Target: bacterial antibiotic biosynthesis monooxygenase.

Target sequence: MIIVSGRIQAKPGARDAFLTASRESMVAARAAPGCRDFVVAPDPLEPNRVNVYEEWETADDLERFRGDRPGPDLTVSINHADVGRHEVAFTGPP

Starting minibinder sequence: SKELRKFAEITLRLARSKDKKEIRELIEKLKEFGYEVIPQEVTKGIRQLIFINKKDGEKKYLVFNKSSIKKYKPEDILKELGL

Co-folded model of the target and the binder:
């Protein structure tokens, strides 16, 4: 299982546009084979921060989703991203 | 400056390239300007270049997709990097 998580720092004043434009990506991702969850959400404490969280059953599922199809044009709203990919060693009850 | 324009032109070629050999060569060229450059796909269709200043470790970022990078000129690269 693969987790992709982190933060995207939006340009000042651009977070709402980014969130609006990302809705179609969330719908597409959640319908994609092997996607367990896909979240793009505003941070409640930092006004320019967006939190991202993806769960994929396999790395192949993730790469297939990212494949040939272009995503939305969100880069005008983004200052930078600090996002990582993590391979899950153990899954258990909370 | 002439050096900053050359830096921006190499950066633009790097951001647009799909050729792994060309990407490696352009990354090596950017080291001559004092930067280690790390390309990443952040999420579907959103890519960034992380510029790590070799002198002090400070980071600069260029964030783009296929559509936006086609429209960029060298001066846009410098503006986005604060150069």
């Amino acid at each position: 299982m693969i987790i992709v998580s982190g933060r995207i720092q939006a340009k000042p004043g651009a977070r709402d546009a980014f969130l609006t434009a990302s809705r179609e990506s969330m719908v597409a991702a959640r319908a994609a084979p092997g996607c367990r969850d896909f979240v793009v959400a505003p941070d409640p404490l930092e006004p320019n921060r967006v939190n991202v969280y993806e769960e994929w059953e396999t790395a192949d599922d993730l790469e297939r989703f990212r494949g040939d199809r272009p995503g939305p044009d969100l880069t005008v709203s983004i200052n930078h991203a600090d996002v990582g990919r993590h391979e899950v060693a153990f899954t258990g009850p909370p | 400056s002439k050096e900053l324009r050359k830096f921006a032109e190499i950066t633009l070629r790097l951001a647009r390239s799909k050729d792994k050999k060309e990407i490696r060569e352009l990354i090596e060229k950017l080291k001559e300007f004092g930067y280690e450059v790390i390309p990443q796909e952040v999420t579907k269709g959103i890519r960034q270049l992380i510029f790590i200043n070799k002198k002090d470790g400070e980071k600069k970022y260029l964030v783009f997709n296929k559509s936006s990078i086609k429209k960029y000129k060298p001066e846009d690269i410098l503006k986005e990097l604060g150069l």

All structures and outcomes here are model predictions, untested by experiment.

## Variant 1: Q48F

The starting design is the first parent. Its Q48, on strand 2, hydrogen bonds to the backbone of target A81 and is replaced by phenylalanine. Computed for Q48F: weaker binding to the target. The variant has no reliable pose, so its contacts are unknown, but a phenyl ring cannot supply that hydrogen bond. The parent stays.

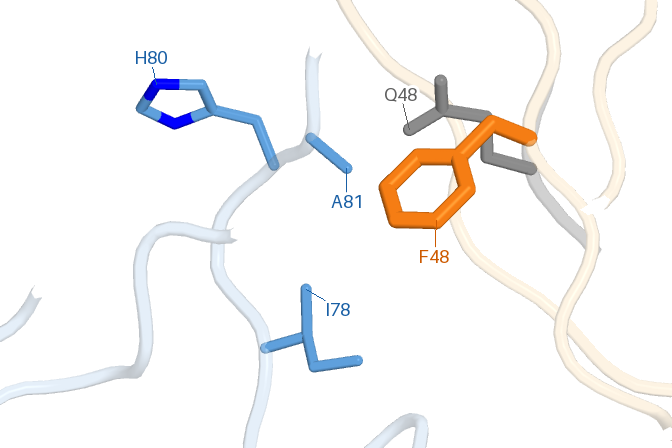
Binder Q48F near target I78, H80 and A81, with the old side chain gray, the new one orange and target residues blue. In every panel, a dashed line is a polar contact in that particular model; the text counts only contacts that most of the models share.

## Variant 2: V42E and Y61N

Binder V42, on strand 1, packs against target A81 and V83 and makes a backbone hydrogen bond to target R66. Binder Y61, on strand 3, rests on target H80. Together, V42E and Y61N decrease the binder's predicted affinity. No dependable pose emerges. Both mutations trade packing surface for a more polar group, and either could be responsible. Neither is kept.

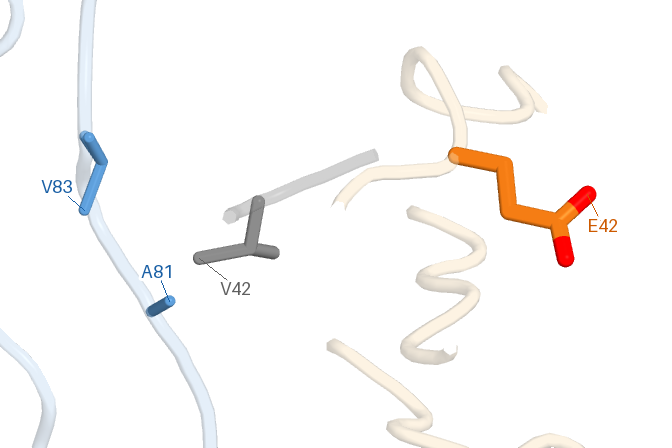
Binder V42E beside target A81 and V83, with the variant laid onto the parent's pose.

## Variant 3: K44Y

Binder K44, in the loop between strands 1 and 2, hydrogen bonds to the backbone of target F65 and R69 and lies against both, as well as target R66. Modeling suggests that, upon K44Y, the binder gains affinity. The tyrosine packs against target S25 and F65, and binder I46 picks up target T75, although binder E41 loses its backbone bond to target R66. Broader nonpolar packing probably outweighs the lost hydrogen bonds. This variant becomes the parent.

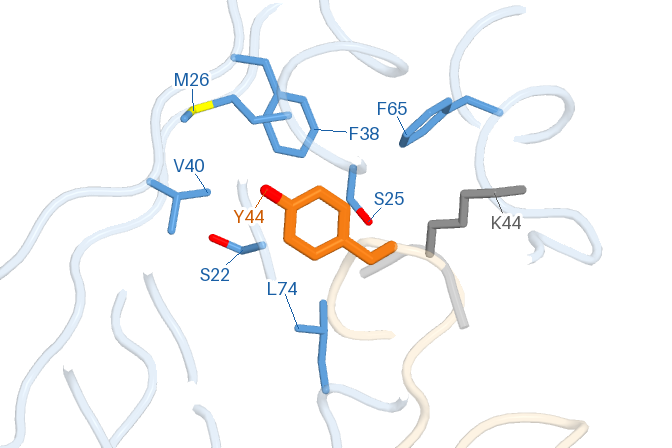
Binder K44Y among target S22, S25, M26, F38, V40, F65 and L74.

## Variant 4: N65T

Binder N65, in the loop after strand 3, hydrogen bonds to target D73 and touches target T75. Computed binding for N65T is essentially unaltered. Threonine bonds instead to the backbone of target P70 and P72 and packs against target G71, P72 and L74. Binder I46 and V63 both lose target T75, so gains and losses may cancel. The parent keeps N65.

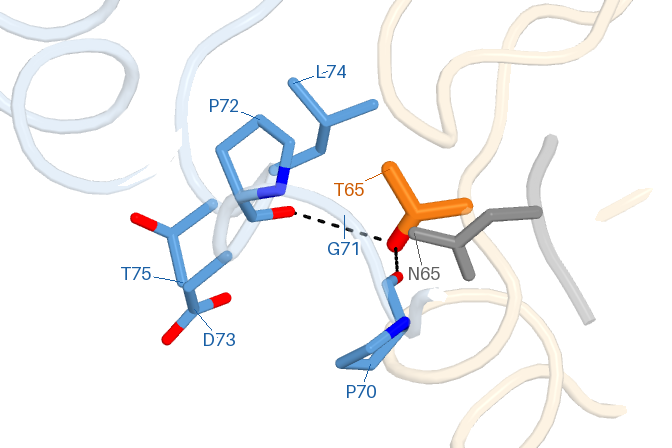
Binder N65T alongside the target loop from P70 to T75.

## Variant 5: V63I

Binder V63, on strand 3, sits against target T75 and I78. The V63I mutation does not appreciably alter predicted affinity. Isoleucine meets the same residues, suggesting that its extra carbon is tolerated but finds nothing useful to cover. Valine stays.

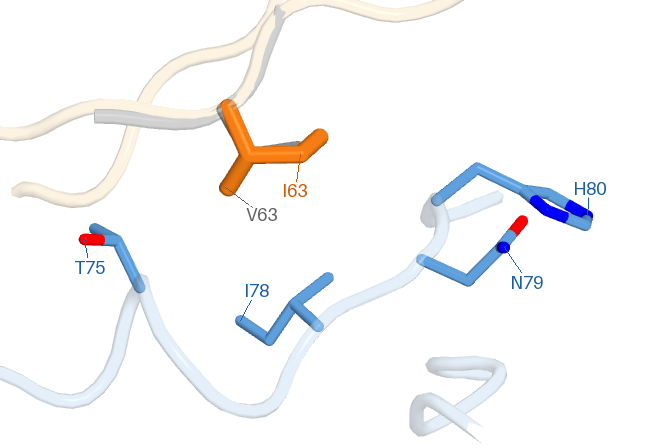
Binder V63I near target T75, I78, N79 and H80.

## Variant 6: F64M and N65H

Binder F64, on strand 3, only grazes target T75, while binder N65 touches that residue and hydrogen bonds to target D73. Modeling suggests that, with F64M and N65H, the binder loses affinity. Methionine remains peripheral, and histidine rests on target D73 without the hydrogen bond. That points toward position 65, though the pair alone cannot settle it. Both mutations are dropped.

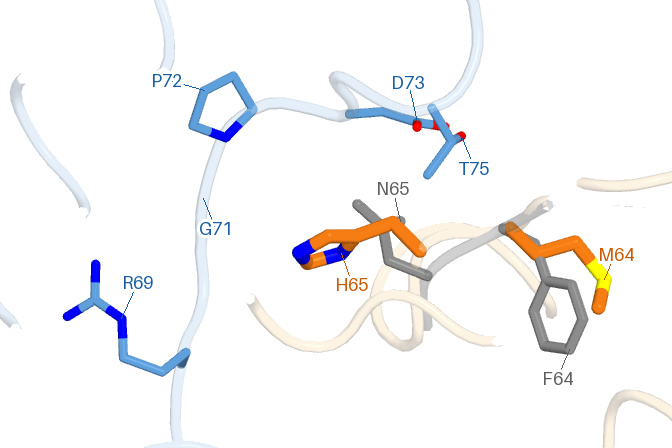
Binder F64M and N65H near target R69, G71, P72, D73 and T75.

## Variant 7: N65H

Here N65H comes alone, replacing the binder asparagine that engages target D73 and T75. The computed result is weaker binding. Histidine now leans on target G71, again without the bond to D73, and binder Y44 loses target F65. This mutation is therefore unfavorable without F64M, perhaps because the ring is too bulky to align with the loop's hydrogen bond acceptors. The parent is unchanged.

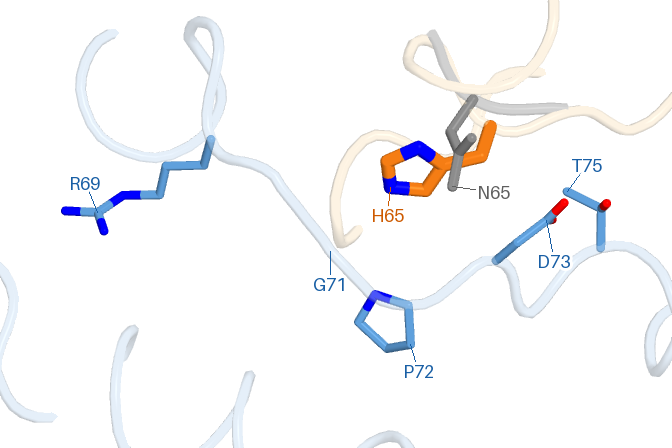
Binder N65H with target R69, G71, P72, D73 and T75.

## Variant 8: E41Y and K66R

Binder E41, on strand 1, makes only glancing contact with target R66, as binder loop residue K66 does with target D68. Together, E41Y and K66R increase the binder's predicted affinity. Y41 packs against target R66, whereas the binder's new arginine finds no lasting partner. Binder Y44 also exchanges target F65 for M26. An aromatic ring lying against the target's arginine is a plausible source of the gain, but neither mutation is isolated. Both pass into the new parent.

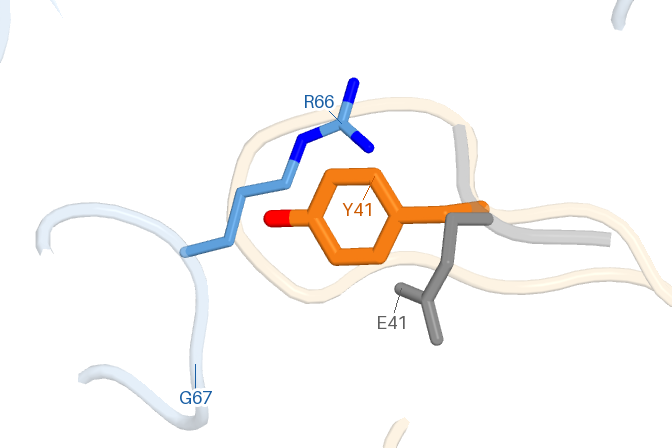
Binder E41Y next to target R66 and G67.

## Variant 9: N65L

Binder N65 still bonds to target D73 and touches target T75. Modeling suggests that, upon N65L, the binder loses affinity. Leucine contacts target D73 but cannot hydrogen bond to it, and the bond from binder T43 to target E54 also disappears. Placing a hydrocarbon beside a carboxylate is probably a poor exchange for a polar partner. The mutation is not kept.

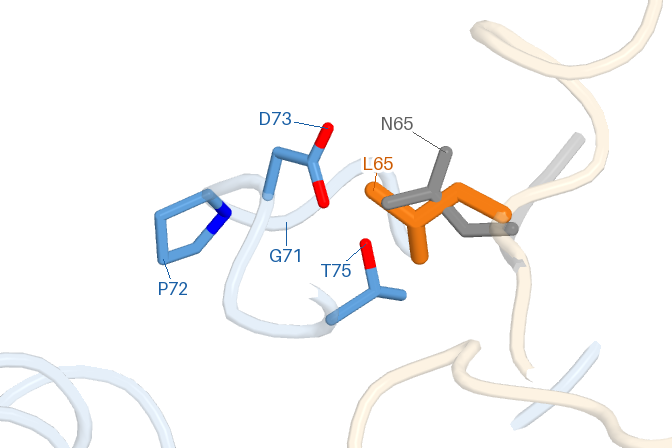
Binder N65L beside target G71, P72, D73 and T75.

## Variant 10: Y44M

In the current parent, loop residue Y44 occupies a largely nonpolar pocket formed by target S22, S25, M26, F38, V40 and L74. Computed for Y44M: tighter binding to the target. Methionine keeps most of these neighbors, giving up target M26 and reaching target F18. Nearby, binder V42 gains target V83 and binder T43 gains target V52, while binder Q40 loses a hydrogen bond to the backbone of target V83. A flexible thioether likely conforms to the pocket better than a rigid ring, and it avoids lysine's charge. This variant becomes the parent.

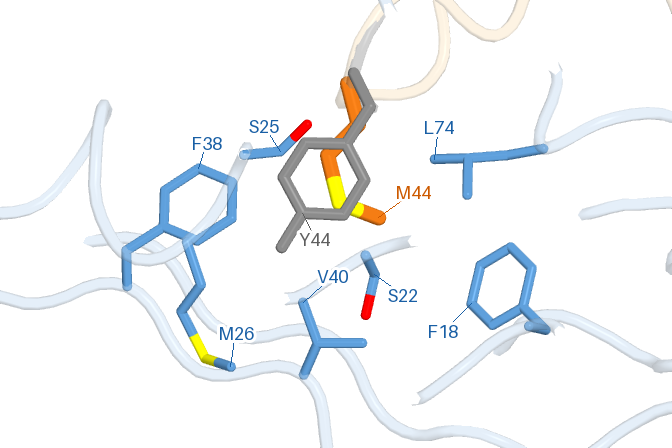
Binder Y44M among target F18, S22, S25, M26, F38, V40 and L74.

## Variant 11: R66N

The binder's own R66, in the loop before helix 3, just brushes target D68. The R66N mutation leaves predicted affinity about the same. Asparagine has no persistent target contact, suggesting that this side chain contributes little and indirectly supporting Y41 as the useful part of variant 8. The parent retains arginine.

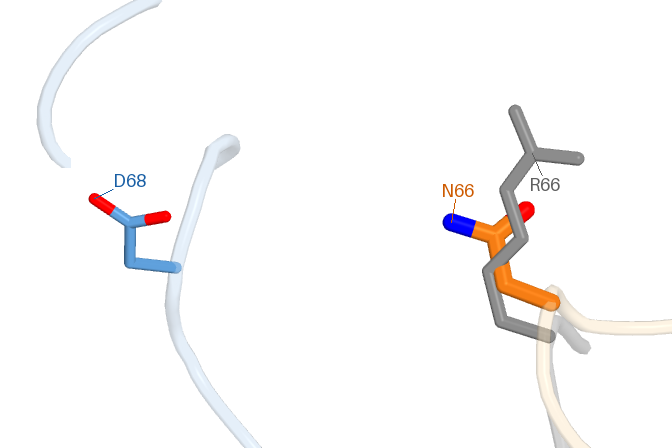
Binder R66N near target D68.

## Variant 12: V42N

Binder V42, on strand 1, lies against target A81 and V83. Modeling suggests that, upon V42N, the binder suffers a large loss of affinity. Asparagine only skims target R66, A81 and V83, and binder M44 loses target S22. An amide probably cannot replace valine on this nonpolar patch, and the disturbance may extend to the neighboring pocket. This agrees with variant 2, which also makes position 42 polar. Valine stays.

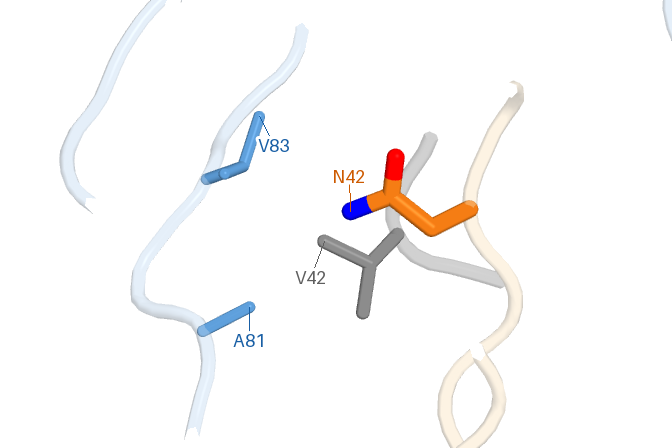
Binder V42N opposite target A81 and V83.

## Variant 13: Y41E and V63N

Binder Y41 rests on target R66, and binder V63 on target T75 and I78. For Y41E with V63N, computed binding is weaker. Glutamate hardly reaches target R66. Asparagine keeps target I78 and bonds to the backbone of target N79, but leaves T75. Binder V42 also gains a backbone bond to target R66. The added hydrogen bonds apparently fail to repay the lost packing, although the cost cannot be divided between the mutations. Neither is carried forward.

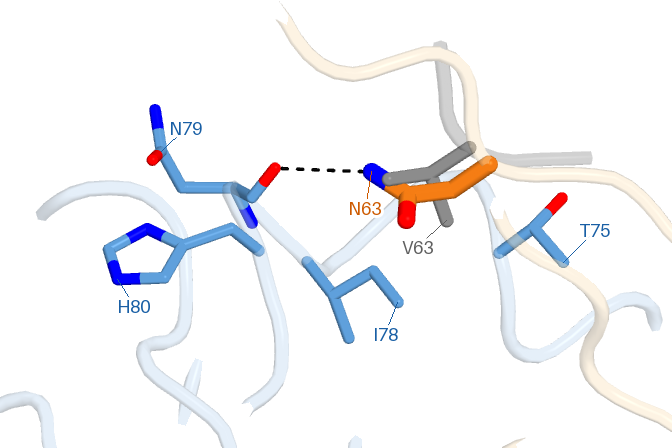
Binder V63N near target T75, I78, N79 and H80.

## Variant 14: M44Y and R66P

Binder M44 contacts target F18, S22, S25, F38, V40 and L74, while binder R66 is at the fringe of target D68. Combined, M44Y and R66P decrease the binder's predicted affinity. Tyrosine sits in the same pocket but misses target F18, and binder I46 loses that residue too. Proline remains marginal to the interface. The result mirrors variant 10 and is consistent with a preference for methionine, though proline's backbone constraint may also matter. The parent stands.

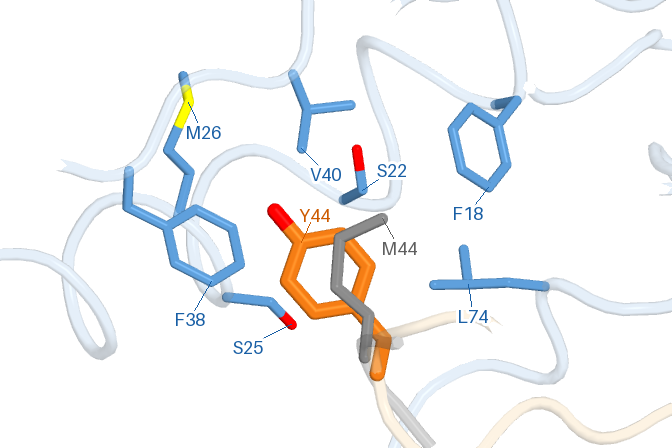
Binder M44Y among target F18, S22, S25, M26, F38, V40 and L74.

## Variant 15: I46F and Y61M

Binder I46, on strand 2, nestles among target F18, L74, T75 and I78, and binder Y61 covers target H80. Modeling suggests that, with I46F and Y61M, the binder loses affinity. Phenylalanine keeps target F18 and I78 but trades L74 and T75 for P72, while methionine still meets H80. Binder N65 switches its hydrogen bond from target D73 to the backbone of target P72. The larger ring may disturb the fit along this loop, but Y61M could share the cost. Both are discarded.

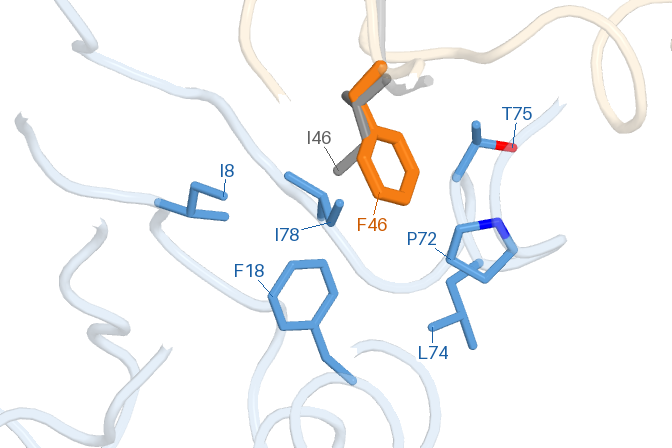
Binder I46F with target I8, F18, P72, L74, T75 and I78.

## Variant 16: Y41D and F64Y

Binder Y41 packs against target R66, and binder F64 scarcely reaches target T75. Computed for Y41D with F64Y: roughly unaltered binding. Binder D41 and V42 both form backbone hydrogen bonds to target R66, but the aspartate also approaches the like charge of target E63. Binder Y64 stays peripheral. The new bonds may offset the repulsion and lost packing, so an aromatic at position 41 does not appear essential. The parent is retained.

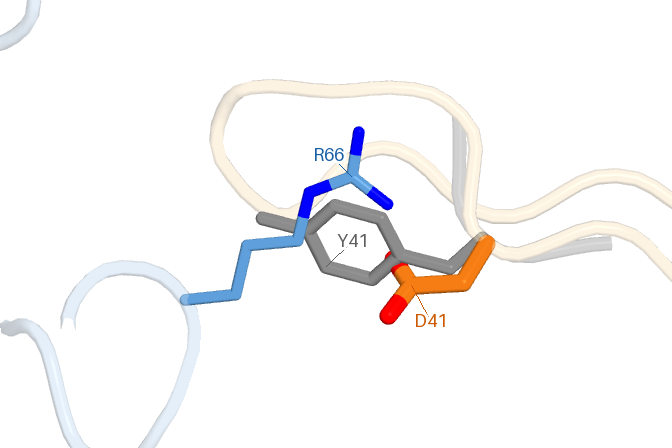
Binder Y41D beside target R66.

## Variant 17: N65S

Binder loop residue N65, hydrogen bonded to target D73, becomes serine. The N65S mutation increases the binder's predicted affinity. Serine bonds to the backbone of target P70 and P72 and packs against target G71 and P72. New backbone hydrogen bonds link binder V63 to target T75 and binder R66 to target P70, although some packing on target L74 and T75 is lost.

The small hydroxyl side chain probably lets the two backbones draw together. Threonine reaches the same acceptors in an earlier parent without a net gain, perhaps because its methyl group hinders that approach. This variant becomes the parent.

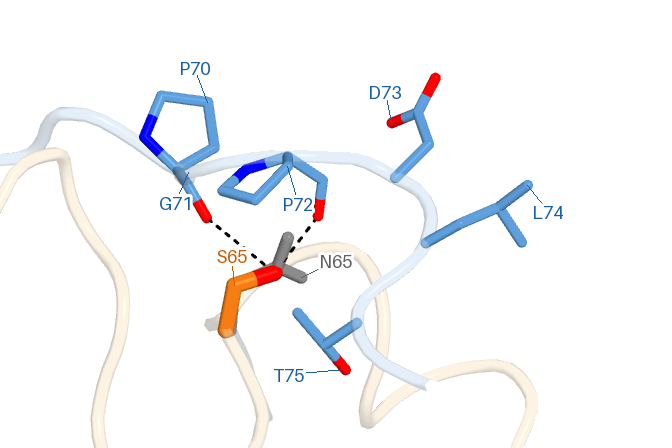
Binder N65S alongside the target loop from P70 to T75.

## Variant 18: Y41L and Q48R

Binder Y41 lies against target R66, while binder Q48 touches target A81 and hydrogen bonds to its backbone. Modeling suggests that, with Y41L and Q48R, the binder's affinity falls sharply. Leucine still packs against target R66, adding a backbone bond, and arginine still bonds to target A81. However, the pose shifts: binder V42, T43 and M44 lose target A81, V52 and S22, respectively. Accommodating the longer arginine may displace the binder, but its effect is not separated from that of Y41L. Neither mutation is kept.

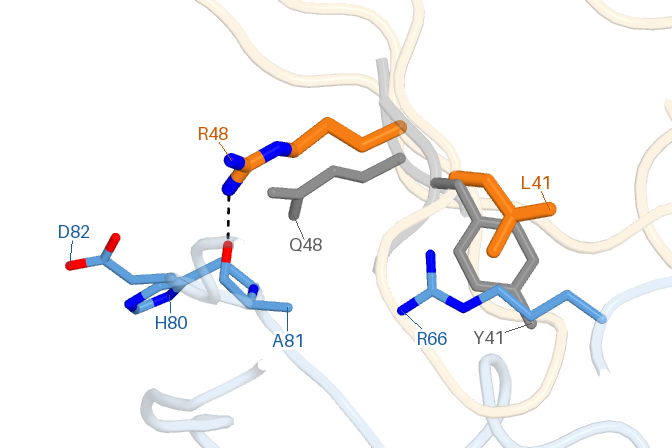
Binder Q48R and Y41L near target R66, H80, A81 and D82.

## The resulting design

Variant 17 is the best overall, with far better predicted binding than the starting design and a confidently modeled interface. It carries E41Y, K44M (by way of tyrosine), N65S and K66R.

Final sequence: SKELRKFAEITLRLARSKDKKEIRELIEKLKEFGYEVIPQYVTMGIRQLIFINKKDGEKKYLVFSRSSIKKYKPEDILKELGL

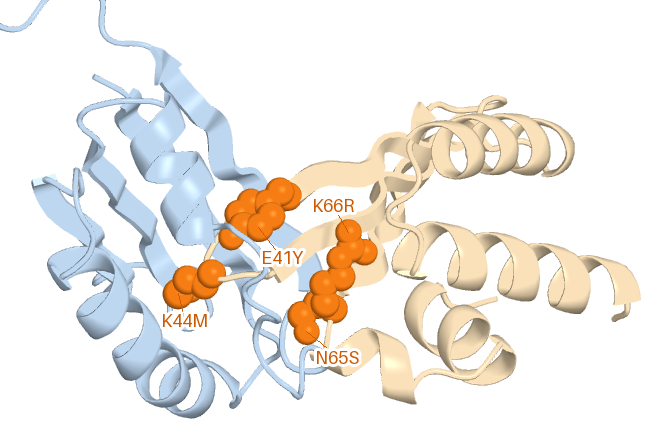
The final complex, with the target pale blue, the binder pale orange and side chains that differ from the start as orange spheres.

## What the target wants

The predictions favor a nonpolar center at binder positions 42, 44 and 46. Methionine is the best residue tried at 44, facing target F18, S22, S25, F38 and V40. Valine at 42 suits target A81 and V83, while binder I46 and V63 cover target I78, with isoleucine also tolerated at 63.

Around this center, the models favor well-placed hydrogen bonds: a small serine at binder position 65 to the backbone of target P70 and P72, and glutamine at 48 to the backbone of target A81. The final model also pairs binder T43, S67, S68 and E80 with target E54, D73, T75 and K11, respectively, though no variant mutates them. Binder tyrosines at 41 and 61 cover target R66 and H80, but their value is never isolated. The side chains at binder positions 64 and 66 appear to matter little.

The predictions argue against polar residues at binder position 42, histidine or leucine at 65, and phenylalanine at 48. Arginine at 48, phenylalanine at 46 and asparagine at 63 also look unfavorable, although that evidence comes only from paired mutations.